Client: The target is an anti-sigma factor antagonist from Actinomycetota.

Target sequence: MDTFGTTASRSNGTAVVAVRGDVDLYTAPRLWEEIDAAIAGTPHELVIDLSGVSFLDSSGLSVLVKAHKRLRPVEGTVVIRGAAEQVYMALEISKLTSVLTVEAPARRSAT

Starting minibinder: PSEAREIAGYVMYRLVYLSDREEPDIDLEEFERELDEVEEFLRRNPGARPEILEAFREYRRFAIRNFPEDGFPEDENRAFNRLFSLLQRQ

Computed backbone of the complex, before any changes:
């Protein structure tokens, strides 16, 4: 498996979890562990920065939904930042763009 | 077209939502009922290709067998990803 990593920071009620590498069955538990830790601080906003993610499968989608479900009762919001085109399309097809706050793709190829 | 996109959205969101066994907390009978609804939707929808229904049935078999295991059982994850890939290509 290629390199996978997460970094976390927080400032003024915003927690940021940045992810790089593929999010799949083998890495999703590590991503969730970092998100769960961030949620424990009850942030107003949890930013999940996917700008370093080239691939995200069903396990990844499940983690994002889980974050949403856990923050909703305490009125925190999940913001998805920097999703590349393929990841953004996965979010759109699965209706997560209607449920989460998803920023426009970090980069768009010209058509 | 938009029908294929709506089919994909319906199936994907419901299954991703159900993948978190901790919320909502449901029993096996209720879980099977949720899967029955998705299967019926696919059977009745002329926009759903036969390979989509077949892939869903494969996922369903693993999901029921693994219930109530939370997380990402390997066989279930593989079957779900295959289904997702087919839905994306519509």
């Amino acid at each position: 498996m290629d390199t996978f990593g997460t970094t976390a920071s927080r400032s003024n009620g915003t927690a940021v979890v940045a992810v790089r590498g593929d999010v799949d069955l083998y890495t999703a538990p590590r991503l969730w562990e970092e998100i769960d830790a961030a949620i424990a601080g009850t942030p107003h906003e949890l930013v999940i920065d996917l700008s370093g993610v080239s691939f995200l499968d069903s396990s990844g989608l499940s983690v994002l939904v889980k974050a949403h479900k856990r923050l909703r009762p305490v009125e925190g919001t999940v913001v998805i930042r920097g999703a590349a085109e393929q990841v953004y399309m996965a979010l759109e097809i699965s209706k997560l763009t209607s449920v989460l706050t998803v920023e426009a793709p970090a980069r768009r190829s010209a058509t | 077209p938009s029908e294929a996109r709506e089919i994909a959205g319906y199936v994907m969101y419901r299954l991703v939502y159900l993948s978190d066994r901790e919320e909502p907390d449901i029993d096996l009978e209720e879980f099977e009922r949720e899967l029955d609804e998705v299967e019926e939707f696919l059977r009745r929808n002329p926009g759903a290709r036969p390979e989509i229904l077949e892939a869903f049935r494969e996922y369903r078999r693993f999901a029921i067998r693994n219930f109530p295991e939370d997380g990402f059982p390997e066989d279930e994850n593989r079957a779900f990803n295959r289904l997702f890939s087919l839905l994306q290509r519509q």

Consultant: All structures and outcomes here are computed predictions of the binding interface, not measurements.

Client: What does the first trial, N77→E in the binder's helix 4, do?

Consultant: It is predicted to destabilize the complex. Asparagine hydrogen-bonds to target S58 and S59. Glutamate still rests against target L25, but loses both bonds and brings a negative charge near target D57, probably causing repulsion. The starting design remains the reference, the best so far, on which each trial builds.

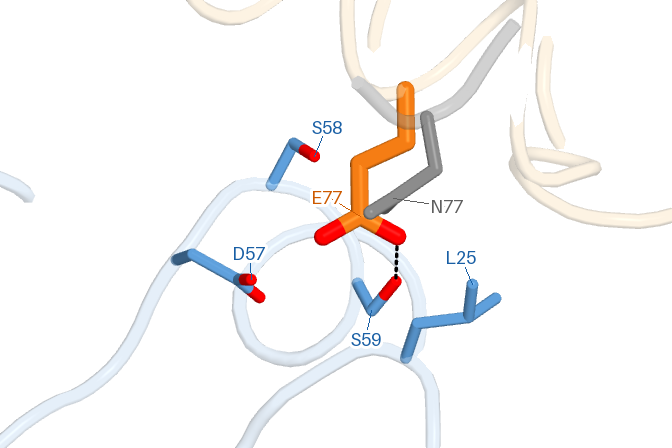
N77→E beside target L25, D57, S58 and S59, with the old side chain gray, the new one orange and target residues blue. Each close-up shows one of several predicted models, with close polar atoms joined by dashes; the discussion ignores those that don't recur across predictions.

Client: How about R5→M and S19→D in helix 1, with E23→S and P24→M in the following loop?

Consultant: Predicted binding is reduced. Binder positions 5 and 23 lose their salt bridges to target E92 and R70, respectively, while position 19 keeps its hydrogen bond to target S62. Lost charge pairing is a plausible cause, though no substitution is isolated.

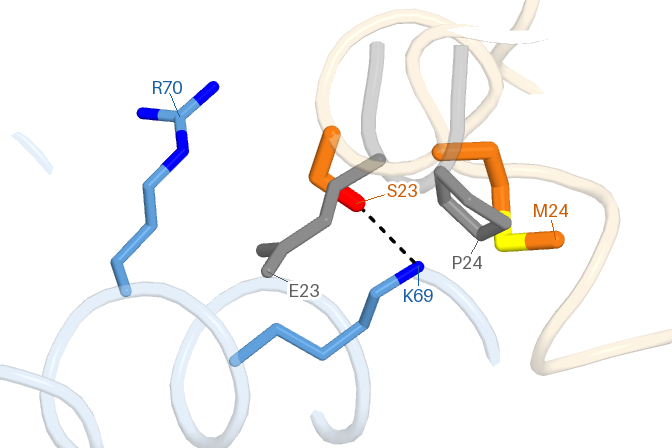
E23→S and P24→M with target K69 and R70.

Client: And S19→T, E23→L, N77→D and F80→W together?

Consultant: That ranks far worse. The binder cannot be placed reliably, so its new contacts are unknown. An acid at position 77 may again repel target D57, but any of the four could contribute.

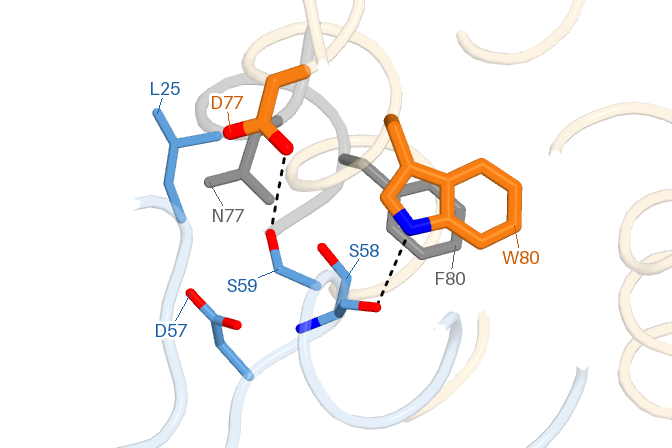
N77→D and F80→W with target L25, D57, S58 and S59.

Client: What happens with A8→G in helix 1?

Consultant: Predicted binding is essentially unchanged. Alanine only grazes target I93, and glycine makes no lasting contact, so this methyl group appears to add little.

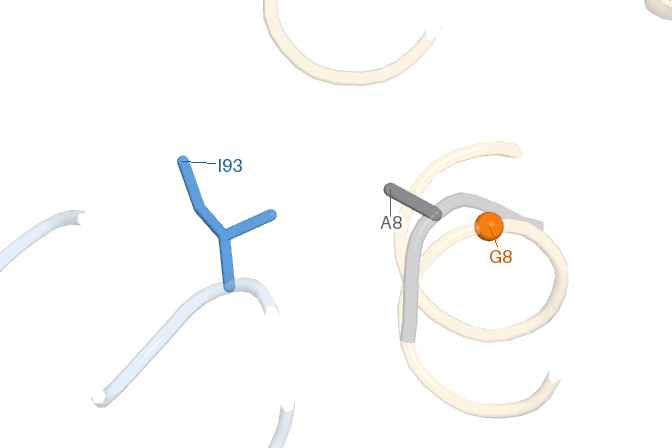
A8→G with target I93.

Client: What about N81→D in helix 4?

Consultant: It ranks worse. Asparagine hydrogen-bonds to target D57 and S58. Aspartate keeps the S58 bonds, but its side chain cannot donate one to D57 and confronts it with a like charge. As at binder position 77, a neutral amide seems better suited.

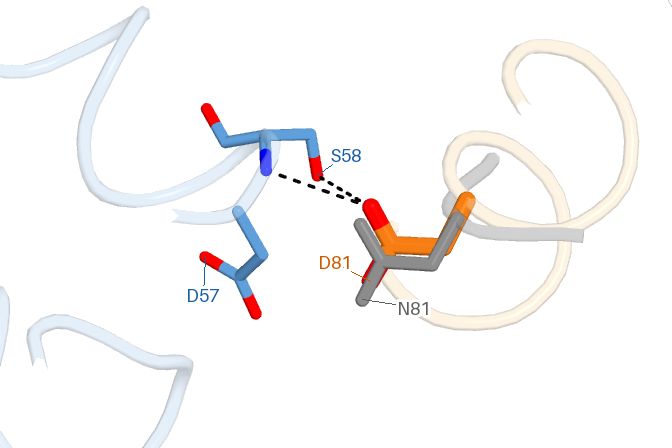
N81→D with target D57 and S58.

Client: How does Y13→F in helix 1 fare?

Consultant: It is predicted to stabilize the complex and becomes the reference. Both rings lie against target K95, L96 and V99, so the contacts don't explain the gain. Removing the hydroxyl may make the ring easier to bury on this largely nonpolar patch.

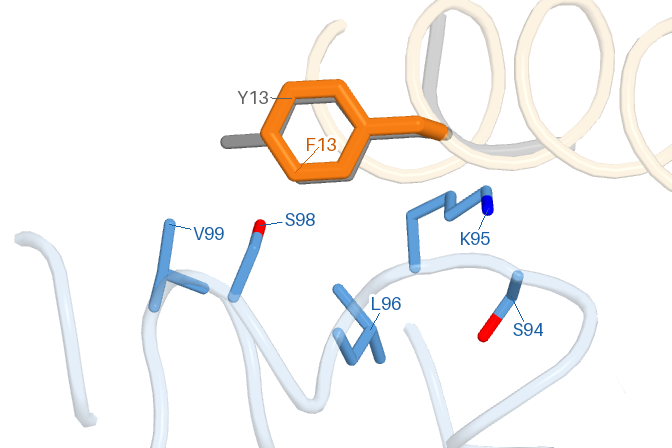
Y13→F with target K95, L96 and V99.

Client: And the loop substitution E22→S?

Consultant: Predicted binding falls. Glutamate forms a salt bridge with target R70, which the short, neutral serine hardly reaches. Binder E23 also loses its backbone hydrogen bond to target K69. The acid probably helps hold the loop against this basic patch.

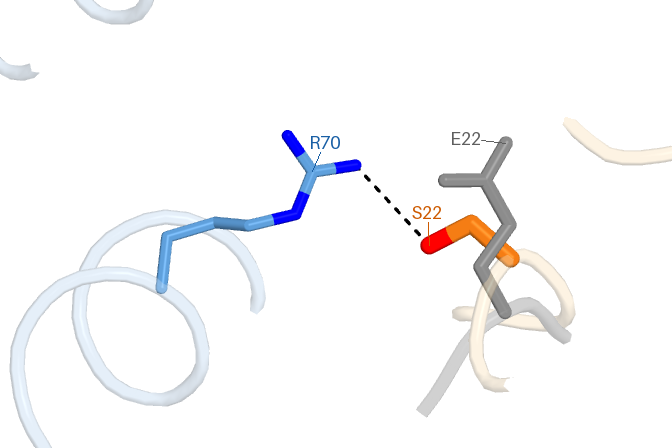
E22→S with target R70.

Client: What comes of combining G9→N, F13→Y, E22→P and F72→I?

Consultant: The design ranks far worse. Binder position 13 loses contact with target L96 and V99, proline removes the bridge to target R70, and isoleucine only brushes target S59 and S62, where phenylalanine packed. New contacts, including binder N9 against target K95, apparently cannot compensate. Blame can't be assigned to one substitution.

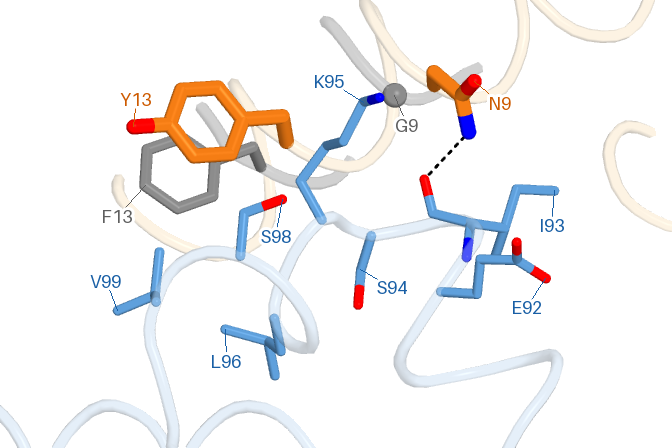
F13→Y and G9→N with target I93, K95, L96 and V99.

Client: What does R44→E in helix 2 do?

Consultant: It ranks about the same. Neither side chain has a persistent contact with the target, which probably explains why reversing the charge is tolerated. The substitution is not kept.

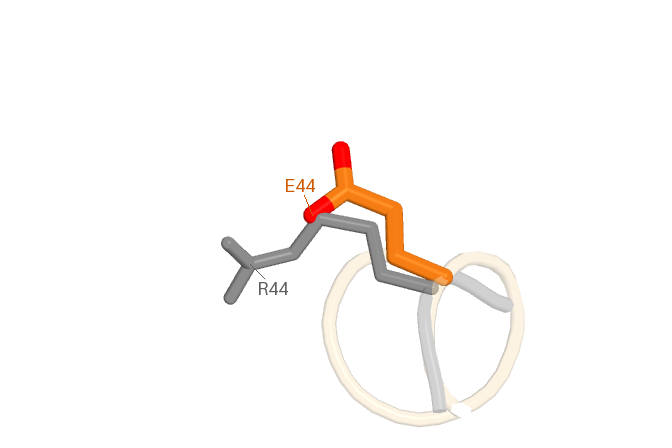
R44→E, with no target residue near enough to draw.

Client: How about G9→D, Y10→K, D20→E and F72→I?

Consultant: Predicted binding is greatly reduced, and no dependable binding arrangement emerges. In the reference, binder G9 lies close to target I93, S94 and K95, and binder D20 pairs with target K69. Larger side chains might disturb either site, but the cause is unresolved.

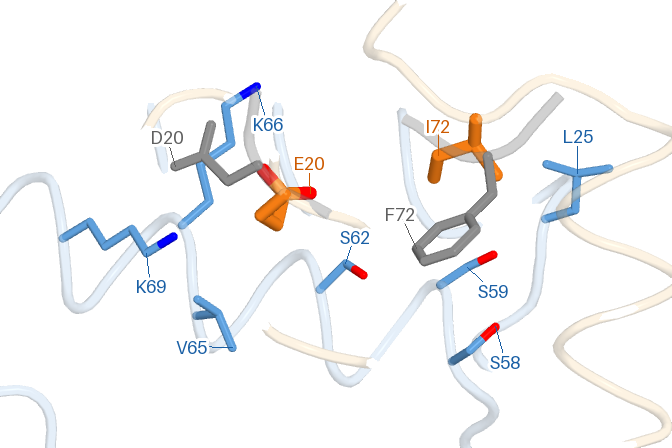
D20→E and F72→I with target S59, S62, K66 and K69.

Client: And V16→S, E23→L, F72→D and N77→S?

Consultant: They are predicted to destabilize the complex severely, leaving the binder's placement uncertain. Binder V16 had packed against target L61 and V65, and binder F72 against target S59 and S62. Making both polar plausibly removes useful packing, although the other substitutions may matter too.

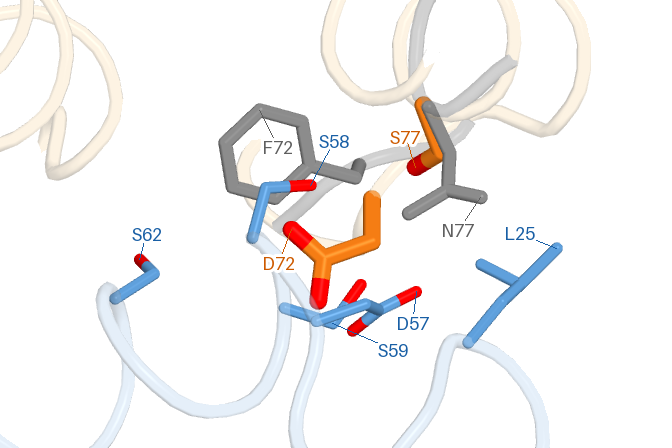
F72→D and N77→S, overlaid on the earlier design's pose, with target L25, D57, S58, S59 and S62.

Client: What about Y17→M in helix 1?

Consultant: Predicted binding holds about level, so the reference stays. Methionine packs against target V65 instead of K69 and preserves the backbone hydrogen bond to K69. An aromatic ring seems unnecessary here.

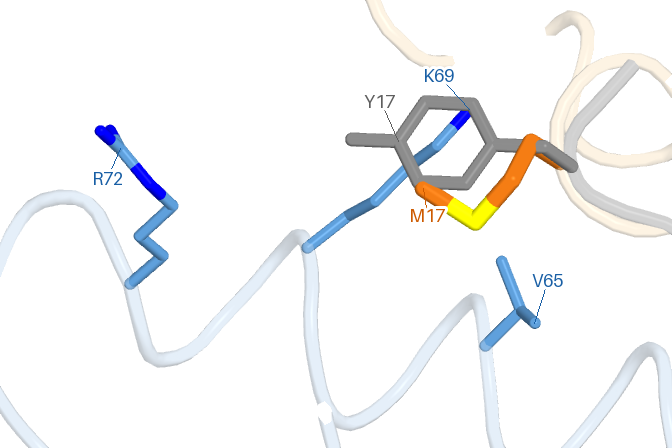
Y17→M with target V65, K69 and R72.

Client: How does F72→I do alone, in the loop before helix 4?

Consultant: It ranks worse. The ring's packing against target S59 and S62 gives way to glancing contacts. Isoleucine, which branches close to the backbone, may be poorly shaped for this surface.

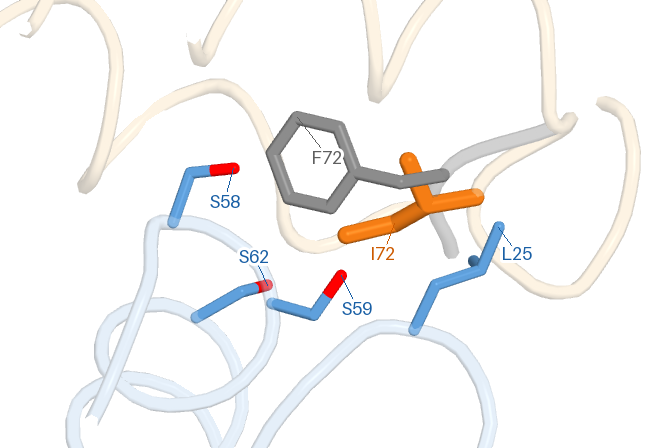
F72→I with target L25, S58, S59 and S62.

Client: And A8→S?

Consultant: This reduces predicted binding. The faint contact with target I93 disappears, but it did with glycine too, without penalty. The hydroxyl may instead shift the packing: binder R5 comes off target I93 and binder F84 off target A90, although other contacts form.

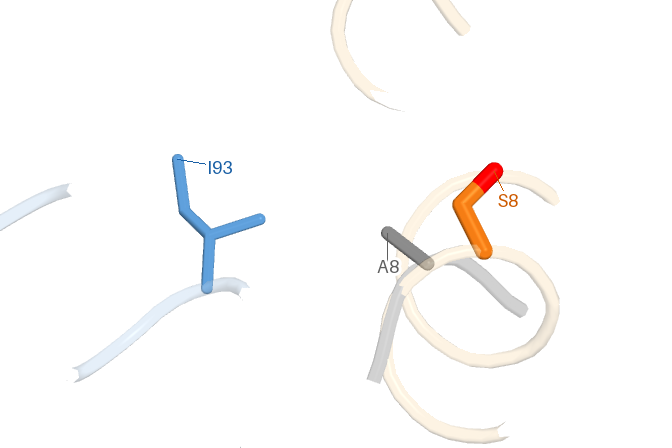
A8→S with target I93.

Client: What happens with F80→L in helix 4?

Consultant: Predicted binding improves, and L80 joins F13 in the reference. Both side chains sit against target S58, which binder F84 now reaches too. The smaller leucine may let the helix settle differently, but binder N77 loses its hydrogen bond to target S59, so the contacts give no clear explanation.

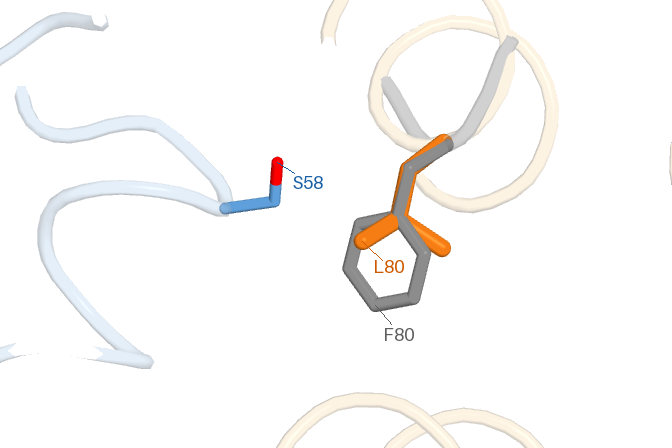
F80→L with target S58.

Client: How about S19→V in helix 1?

Consultant: It ranks far worse. Serine hydrogen-bonds to target S62, whereas valine has no hydroxyl and finds no stable contact. Binder D20 and D70 also lose contacts with target K66. A small polar residue here probably helps position the surrounding interface.

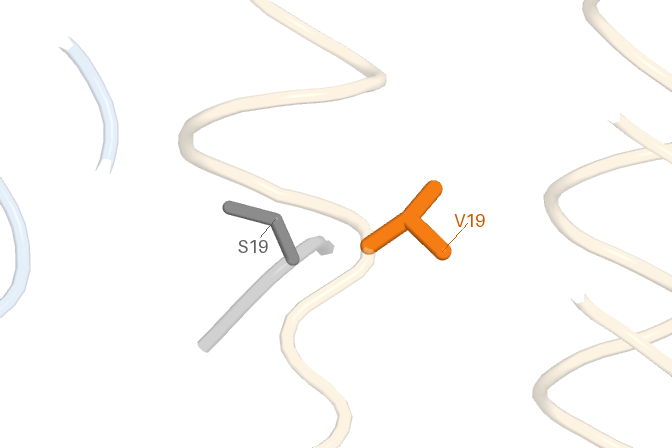
S19→V, with the old binder overlaid on the new pose and no target residue near enough to draw.

Client: What do G9→S, Y17→M, E23→D and F72→L do together?

Consultant: They are predicted to stabilize the complex, and all four are kept. Binder S9 hydrogen-bonds to the backbone of target I93 and packs against K95, residues the reference's glycine only skimmed. Binder D23 forms a salt bridge with target K69 in place of a backbone hydrogen bond, while binder M17 retains contact with target V65 and K69. Binder L72 covers target S58 and S59, a smaller patch than phenylalanine did. The new polar contacts may help, but no single substitution can be credited.

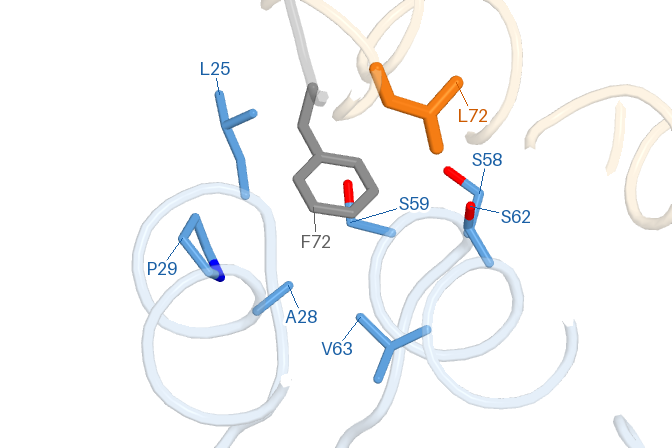
F72→L with target A28, P29, S58, S59, S62 and V63.

Client: Which design is best overall?

Consultant: That one, carrying G9→S, Y13→F, Y17→M, E23→D, F72→L and F80→L. It ranks far better than the start, and its interface is predicted with confidence.

Final sequence: PSEAREIASYVMFRLVMLSDREDPDIDLEEFERELDEVEEFLRRNPGARPEILEAFREYRRFAIRNFPEDGLPEDENRALNRLFSLLQRQ

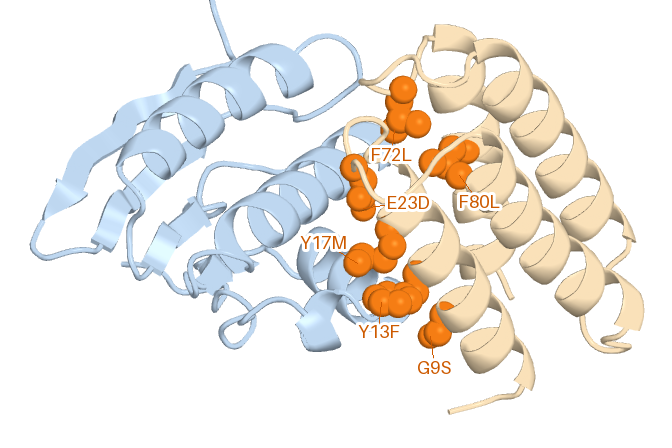
The whole final complex, with the target pale blue, the binder pale orange and side chains that differ from the start as orange spheres.

Client: What does this target want from a binder?

Consultant: On binder helix 1, the predictions favor nonpolar M12, F13 and V16 against target L61, V65, I93, L96 and V99, with tyrosine or methionine at binder position 17. Small polar residues flank them: binder S19 bonds to target S62, and binder S9, supported only in combination, to the target backbone. Binder R5 pairs with target E92.

In the binder's loops, they favor acids at 20, 22, 23 and 70, facing target K66, K69 and R70. Position 72 suits phenylalanine or, in the final combination, leucine. On helix 4, they favor leucine at 80 and neutral asparagines at 77 and 81, hydrogen-bonding around target D57, S58 and S59.

The binder substitutions to avoid, by these predictions, are acids at 77 or 81, valine at 19, isoleucine at 72, and serine at 8 or 22.